# Reading the interface between an antibody Fv and a YwqJ-like deaminase

The target is a bacterial YwqJ-like deaminase: MSDTVPGTASSLLVQGTITSQTNLTGDGEPRLHPAVREFFDGLVPSLREPFLGYCAESALVSDRLYAVDARRADGGTTSLAEAPAHFAGAALVSRKVRPHGDPEHGAPAPLCRSCAALAEAFGITVLQDS

The starting Fv, with its heavy chain (HC) and light chain (LC) each numbered sequentially: VH: QVQLQESGPGLVKPSETLSLTCTVSGFSVSGGSWHWVRQAPGKGLEWLGVIYFDGNTYYNTPFTSRLTISVDTSKNQFSLKLSSVTAADTAVYYCARIDWLALAHWGQGTLVTVSS VL: EIVLTQSPDFQSVTPKEKVTITCRASQSVSNSLHWYQQKPDQSPKLLIKHAKTLQSGIPSRFSGSGSGTDFTLTINSLEAEDAATYYCQQSKSDPLTFGQGTKLEIK

Computed backbone of the complex, before any changes:
């Protein structure tokens, strides 16, 4: 069961556009794009986190792909094979979110094993900064 | 729209290798993960193993020395080989595809009997 | 390995009655618990995924509840067509495991 306070906030830069998300808390099912779901369904067990699909990073990748789908002339859904091309030159940064006054608030947050694998497979550069 | 169909010999002799193929339509075997499950007559469901899109496999503990799962992307198929079979391996064999961690798509199943 | 224990193993039930099947996991599976229906000579059919999410085409008399280690499948007004064997299955970790099954028969 996840914490009720968001633990991570992330930003994705793709072709000059910045989008941001936080991780999901509570019992809701994540709204992952079919290509991201397919990627995660194919991960080896050693790369699966207990909170698979609830990360801010996977939400950002999904949001980008849904935005790509919305612009498709054919009305189709981007496949897993097509997905990496939409992240050429992309960069991700993640930070911890903590209650006001906590010294860890805003500190760099490393990607979990599952989202690190997603970023690698899609060619997304993960930035470490403060 | 995803369809899975098992095929292979229905009768296999003891000590030989059981070999089955699952033909996939409506989806590519190059994504997701692909599973085999069996059910001995009158018994429950037994998960055998999985192949992931990167080619890695995980086999249930009783089968680690005898089971091979593989993919043929050119035919959009994945396969099961179970070596050194005995009568205890008589079962209905199902191929299945996971959809967000649940086995949502199943083949119709094929009975394989191990008998001389 | 996560062991799933279902209760009861077998139940003979009267149509229109409420039926409850439980599944207990040997360690927490969070919400990664799924329910299947299997009729004789048929493949298993996914009813509910992630403890509570009813699948498309499944009648609303079916519902699921629970999280962690204790899960329940409920049939709120049993129909004759619901005579089947029901399985829970966890996907929290490999190996994937199934409960031993619960067979429902109509009186």
């Amino acid at each position: 069961m996840s914490d009720t306070v968001p633990g991570t906030a992330s930003s994705l830069l793709v072709q000059g556009t910045i989008t941001s998300q936080t991780n999901l808390t509570g019992d809701g099912e994540p709204r992952l794009h079919p290509a991201v779901r397919e990627f995660f369904d194919g991960l080896v067990p050693s790369l699966r986190e207990p909170f698979l699909g609830y990360c801010a990073e996977s939400a950002l990748v999904s949001d980008r792909l849904y935005a790509v789908d919305a612009r498709r002339a054919d009305g189709g859904t981007t496949s897993l094979a097509e997905a990496p091309a939409h992240f050429a030159g992309a960069a991700l940064v993640s930070r911890k979110v903590r209650p006001h006054g906590d010294p860890e608030h805003g500190a760099p947050a490393p990607l979990c094993r599952s989202c690190a694998a997603l970023a690698e497979a899609f060619g997304i550069t993960v930035l470490q900064d403060s | 729209q995803v369809q899975l169909q098992e095929s292979g010999p229905g009768l296999v002799k003891p000590s030989e290798t059981l070999s089955l193929t699952c033909t996939v339509s409506g989806f590519s075997v190059s994504g997701g993960s692909w599973h085999w499950v069996r059910q001995a007559p009158g018994k429950g469901l037994e998960w055998l193993g999985v192949i992931y899109f990167d080619g890695n496999t995980y086999y249930n503990t009783p089968f680690t020395s005898r089971l091979t799962i593989s993919v043929d992307t050119s035919k959009n198929q994945f396969s099961l080989k179970l070596s050194s079979v005995t009568a205890a391996d008589t079962a209905v064999y199902y191929c299945a595809r996971i959809d967000w961690l649940a086995l949502a798509h199943w083949g119709q199943g094929t009975l394989v009997t191990v008998s001389s | 390995e996560i062991v799933l224990t279902q209760s009861p193993d077998f139940q003979s039930v009267t149509p229109k009655e409420k039926v409850t099947i439980t599944c207990r996991a040997s360690q927490s599976v969070s919400n990664s618990l799924h329910w299947y229906q299997q009729k004789p000579d048929q493949s298993p059919k996914l009813l509910i995924k992630h403890a509570k999410t009813l699948q498309s085409g499944i009648p609303s008399r079916f519902s699921g509840s629970g999280s962690g280690t204790d899960f329940t499948l409920t049939i709120n007004s049993l129909e004759a067509e619901d005579a089947a064997t029901y399985y829970c299955q966890q996907s929290k970790s490999d190996p994937l495991t199934f409960g031993q099954g619960t067979k429902l028969e109509i009186k």

All structures and mutation effects here come from computation, and none has been measured in an experiment.

## The heavy chain loops CDR-H3 and CDR-H1

The first mutant carries HC W100Y in CDR-H3, and predicted affinity falls. Tyrosine keeps an aromatic ring but offers less surface than tryptophan. Neither this mutant nor the starting design can be placed reliably on the target, so no particular contact accounts for the loss.

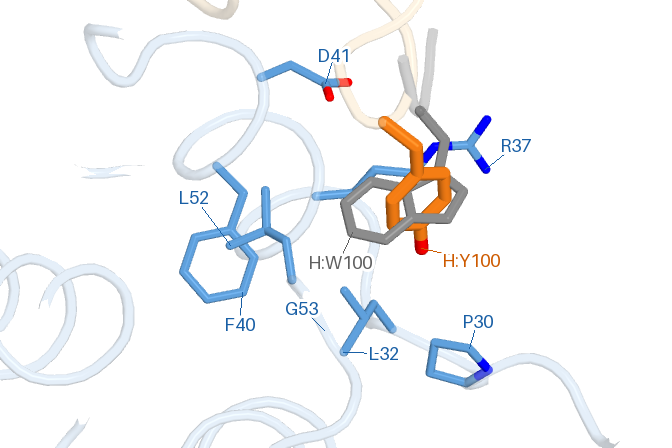
HC W100Y, with the old side chain in gray, the new one in orange, and target Pro30, Leu32, Arg37, Phe40, Asp41, Leu52 and Gly53 in blue. These views use one predicted model apiece and draw its polar contacts as dashes; the text counts only contacts that most of the models share.

HC G32K, in CDR-H1, is computed to be unfavorable. It replaces a flexible glycine with a long, positively charged residue, but the binding geometry is too uncertain to say which property matters.

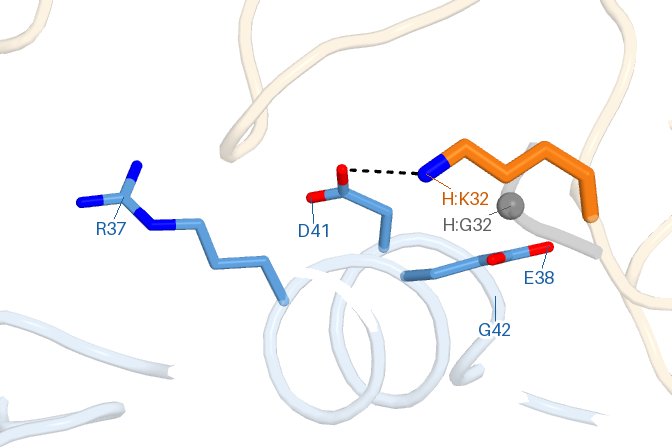
HC G32K with target Arg37, Glu38, Asp41 and Gly42.

For HC D99I, the predicted effect is negative. CDR-H3 trades an acid for a branched hydrocarbon, and again there is no dependable pose to interpret.

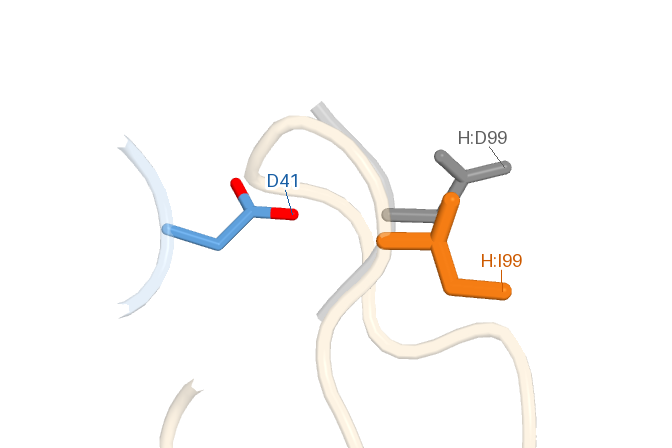
HC D99I with target Asp41.

HC W100Q is predicted to destabilize the complex. Both an aromatic and a polar replacement now trail tryptophan, which suggests that its large ring is useful, although the placement remains unresolved. The starting design is still the best design so far.

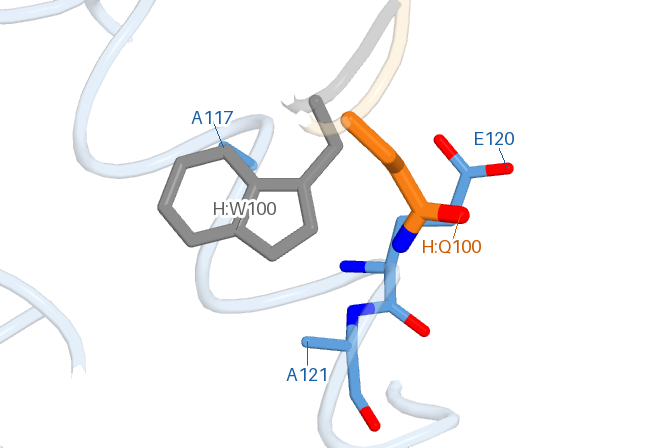
HC W100Q with target Ala117, Glu120 and Ala121, the old binder overlaid on the new pose.

## CDR-L3 and the end of CDR-H1

With LC S91D, predicted affinity rises. The Fv now takes up a well-defined position, where LC Asp91 in CDR-L3 forms a salt bridge with target Arg48. Serine cannot supply a negative charge, so this pairing plausibly helps anchor the complex. The mutation is carried forward.

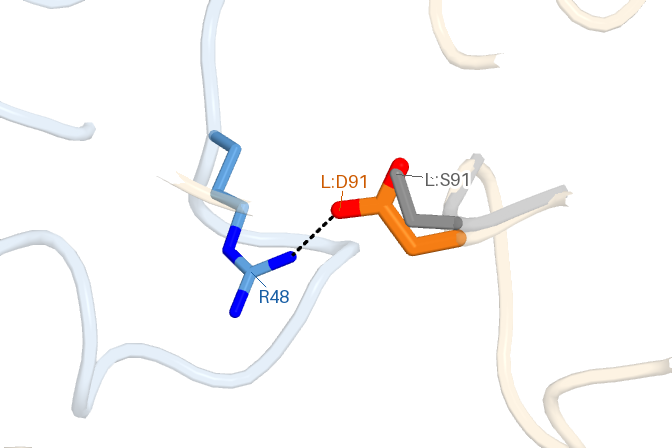
LC S91D with target Arg48, the old binder overlaid on the new pose.

Adding HC W34S is computed to be favorable. Neither tryptophan nor serine at this CDR-H1 position touches the target consistently, and neighboring HC Ser33 loses its hydrogen bond to the backbone of target Asp41. The contacts do not explain the gain, though a smaller residue might let the loops settle differently. The best design so far now holds LC S91D and HC W34S.

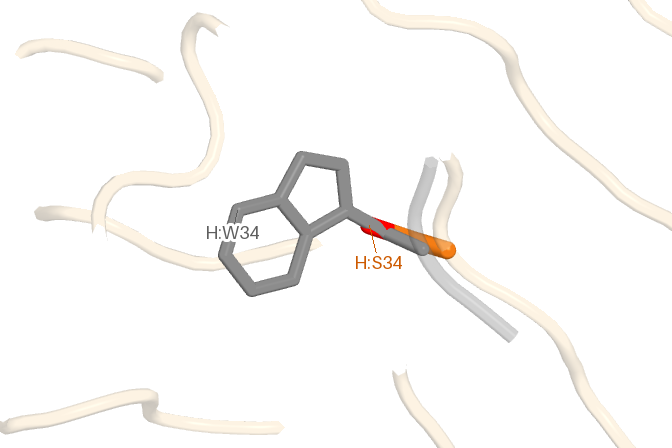
HC W34S, with no target residue near enough to be drawn.

## Around the target helix at Glu38 and Asp41

HC L101D makes predicted affinity fall sharply. In CDR-H3, HC Leu101 rests against target Arg48 and Leu52 while its backbone hydrogen bonds to target Asp41. With aspartate, the Fv no longer has a reliable pose. An acid might seem a good partner for the arginine, but it probably sacrifices nonpolar packing and brings a repelling charge close to target Asp41.

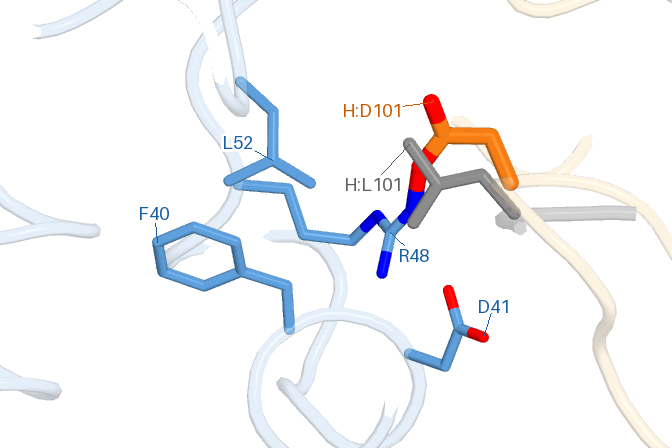
HC L101D with target Phe40, Asp41, Arg48 and Leu52.

The pair HC G32L and LC S93A is predicted to destabilize the complex greatly. HC Gly32 shares a backbone-to-backbone hydrogen bond with target Glu38, whereas LC Ser93 only grazes target Pro45. The mutant's placement is uncertain. Leucine may obstruct the close approach that glycine allows, but the two mutations cannot be separated here.

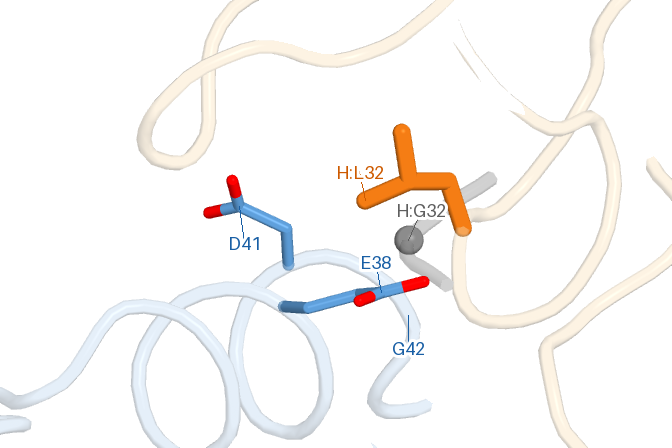
HC G32L with target Glu38, Asp41 and Gly42.

Combining HC F53Y with HC D99E has a strongly negative predicted effect. HC Phe53 in CDR-H2 lies against target Phe39, Gly42 and Leu80. Tyrosine keeps the first two contacts but loses the leucine, perhaps because its hydroxyl suits this nonpolar patch poorly. HC Asp99 sits near the like charge of target Asp41, which glutamate only brushes. HC Ser33 regains its hydrogen bond to that residue's backbone, without rescuing the mutant.

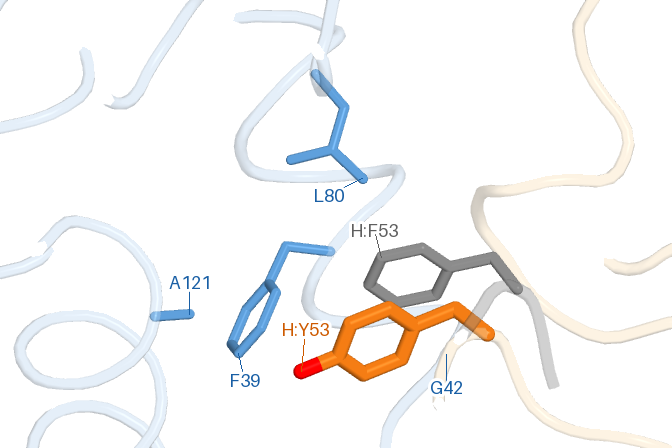
HC F53Y with target Phe39, Gly42, Leu80 and Ala121.

HC G31M together with LC D94I is computed to be highly unfavorable. Beforehand, HC Gly31 lightly touches target Glu38 and Leu80, and LC Asp94 leans on target Pro45. Afterward, no trustworthy arrangement emerges. Extra bulk in CDR-H1, the loss of a polar residue in CDR-L3, or both could be responsible.

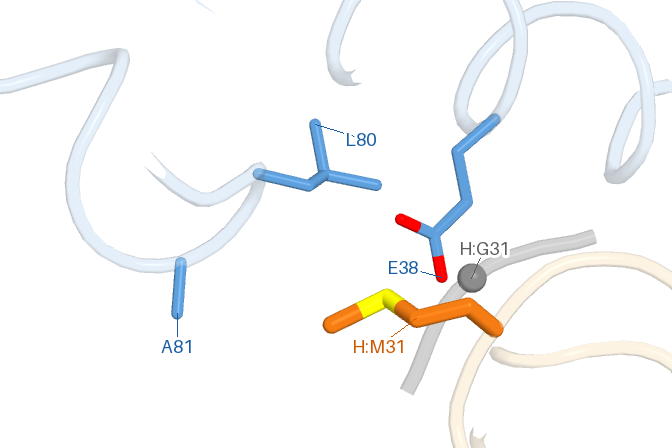
HC G31M with target Glu38, Leu80 and Ala81.

With HC D99E alone, predicted affinity falls. The longer acid no longer has the close like-charge contact with target Asp41, but it makes only glancing contact with that residue and target Arg37. Aspartate may simply fit the loop better. The loss is smaller than for the double mutant, which implies that HC F53Y adds a cost of its own there.

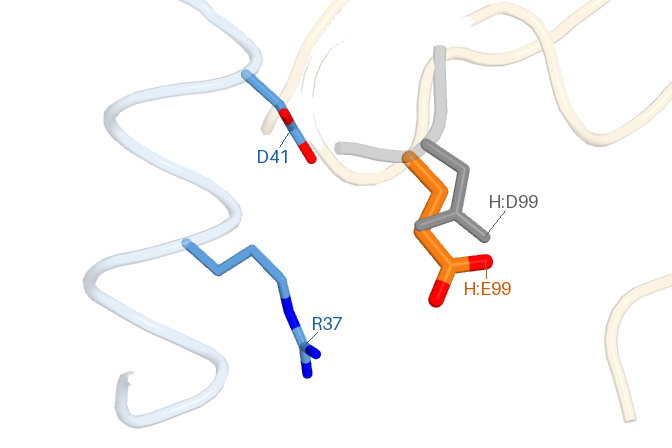
HC D99E with target Arg37 and Asp41.

Pairing HC I98H with LC D91M is predicted to destabilize the complex severely. HC Ile98 in CDR-H3 sits against target Asp41, and LC Asp91 provides the salt bridge to target Arg48. The mutant cannot be positioned with confidence. Losing the charge pair is a likely contributor, although the more polar histidine ring may also fit badly.

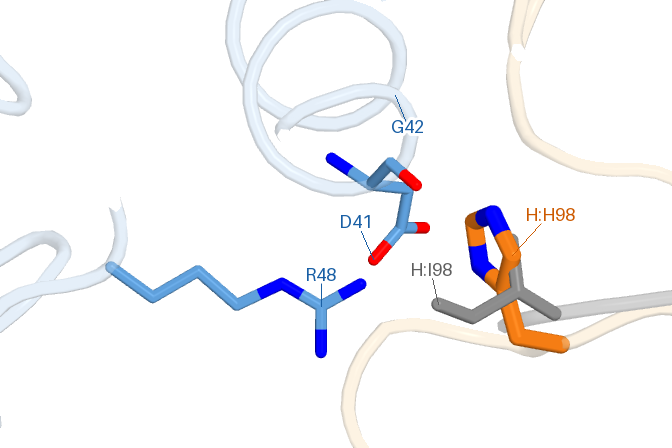
HC I98H with target Asp41, Gly42 and Arg48, the mutant overlaid on the earlier design's pose.

## Along the target from Glu38 to Arg48

For LC K92D with LC D94L, the predicted effect is negative. The CDR-L3 contacts hardly change: LC position 92 still skims target Pro45, and LC position 94 still rests on it. HC Phe27 also gains packing against target Glu38. These contacts offer no clear reason for the decline.

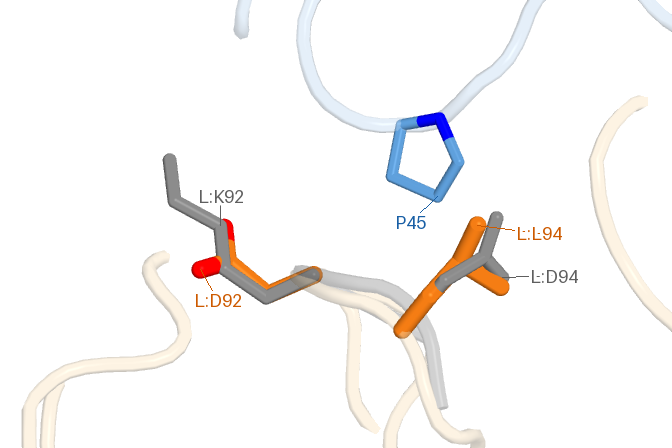
LC D94L and LC K92D with target Pro45.

HC F27K with HC Y52R is predicted to stabilize the complex. In CDR-H1, HC Phe27 has no lasting target contact, whereas lysine lies along target Glu38 and forms a salt bridge with it. That glutamate also gains a salt bridge with HC Arg97 and a hydrogen bond from the backbone of HC Gly32.

In CDR-H2, HC Arg52 retains the tyrosine's packing against target Gly42 and Val44 but gives up target Leu43. Better charge pairing around the glutamate is an appealing explanation, though neither mutation is tested alone. Both join the best design so far.

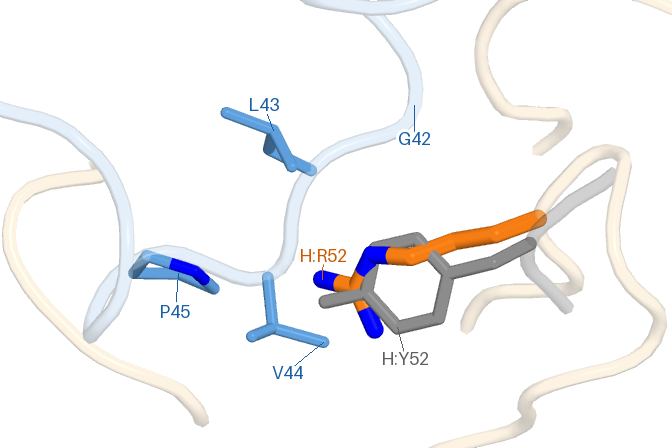
HC Y52R with target Gly42, Leu43, Val44 and Pro45.

With HC S33Y and HC R52V, predicted affinity falls steeply. HC Ser33 just reaches target Asp41 and HC Arg52 lies across target Gly42 and Val44, but the mutant has no well-defined pose. Tyrosine could crowd the target helix, and valine could be too short to replace arginine's packing.

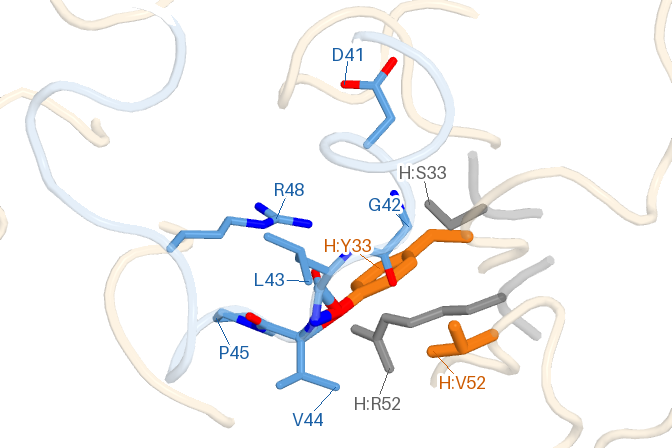
HC S33Y and HC R52V with target Asp41, Gly42, Leu43, Val44, Pro45 and Arg48.

LC D91E leaves predicted affinity essentially unchanged. Glutamate forms a salt bridge with target Arg48 just as aspartate does, suggesting that charge matters more here than exact length. The best design so far keeps LC Asp91.

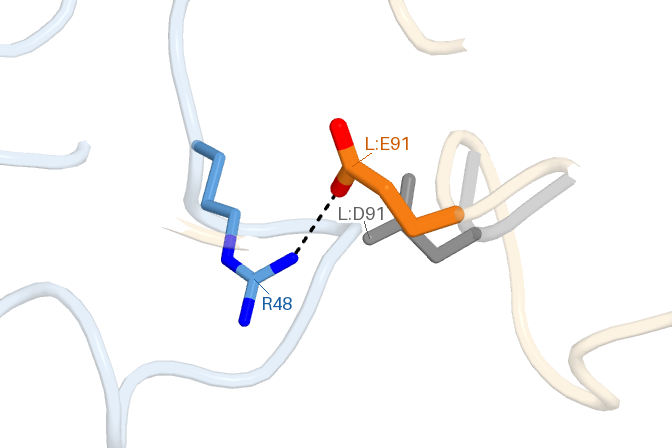
LC D91E with target Arg48.

HC R52K is computed to be strongly unfavorable. Lysine keeps the contact with target Val44 but loses target Gly42, while HC Tyr58 gains contact with the same valine. Positive charge alone appears insufficient. Arginine and tyrosine both have broad, flat groups, which may cover the exposed backbone at a glycine better than lysine can.

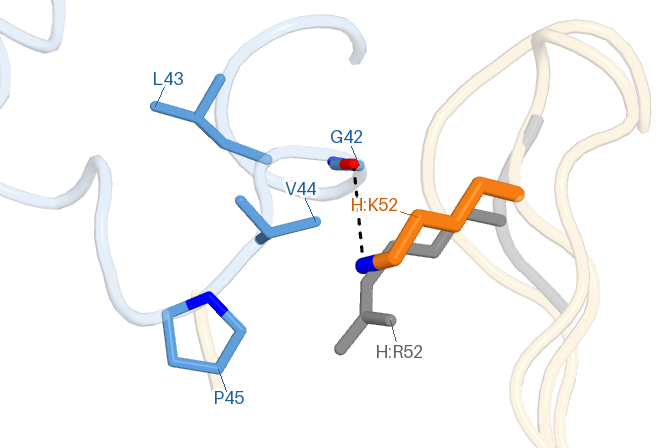
HC R52K with target Gly42, Leu43, Val44 and Pro45.

## The whole interface

The best design overall carries HC F27K, HC W34S, HC Y52R and LC S91D. Its predicted affinity is far above that of the start, and its interface is modelled with confidence.

Its sequence: VH: QVQLQESGPGLVKPSETLSLTCTVSGKSVSGGSSHWVRQAPGKGLEWLGVIRFDGNTYYNTPFTSRLTISVDTSKNQFSLKLSSVTAADTAVYYCARIDWLALAHWGQGTLVTVSS VL: EIVLTQSPDFQSVTPKEKVTITCRASQSVSNSLHWYQQKPDQSPKLLIKHAKTLQSGIPSRFSGSGSGTDFTLTINSLEAEDAATYYCQQDKSDPLTFGQGTKLEIK

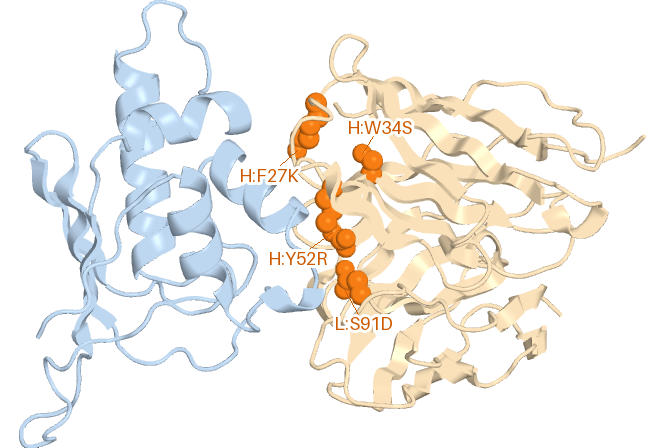
The final complex, with the target in pale blue, the binder in pale orange and the side chains that differ from the start as orange spheres.

The predictions favor a binder that complements the target's charges. Target Arg48 suits an acid of either length at LC position 91, and target Glu38 pairs with HC Lys27 and HC Arg97. In the final model, HC Asp99 bridges to target Arg37 despite lying near target Asp41, and framework residue LC Lys49 pairs with target Glu29.

Much of the packing comes from large nonpolar side chains. HC Trp100 spreads over target Glu29, Pro30, Arg37, Phe40, Leu52 and Gly53, while HC Leu101 meets target Arg48 and Leu52. Both backbones hydrogen bond to target Asp41, which HC Ile98 also touches. HC Phe53 covers target Phe39, Gly42 and Leu80, and HC position 52 appears to need a long, flat-ended side chain over target Gly42 and Val44.

The predictions also favor serine over tryptophan at HC position 34. Less certainly, since the evidence comes from paired mutations, they support small residues across HC positions 31 to 33 and keeping LC Asp94 against target Pro45. They argue against an acid at HC position 101, a hydroxyl on HC Phe53, a smaller residue in place of HC Trp100, and assuming that charge-preserving swaps such as HC D99E or HC R52K are harmless.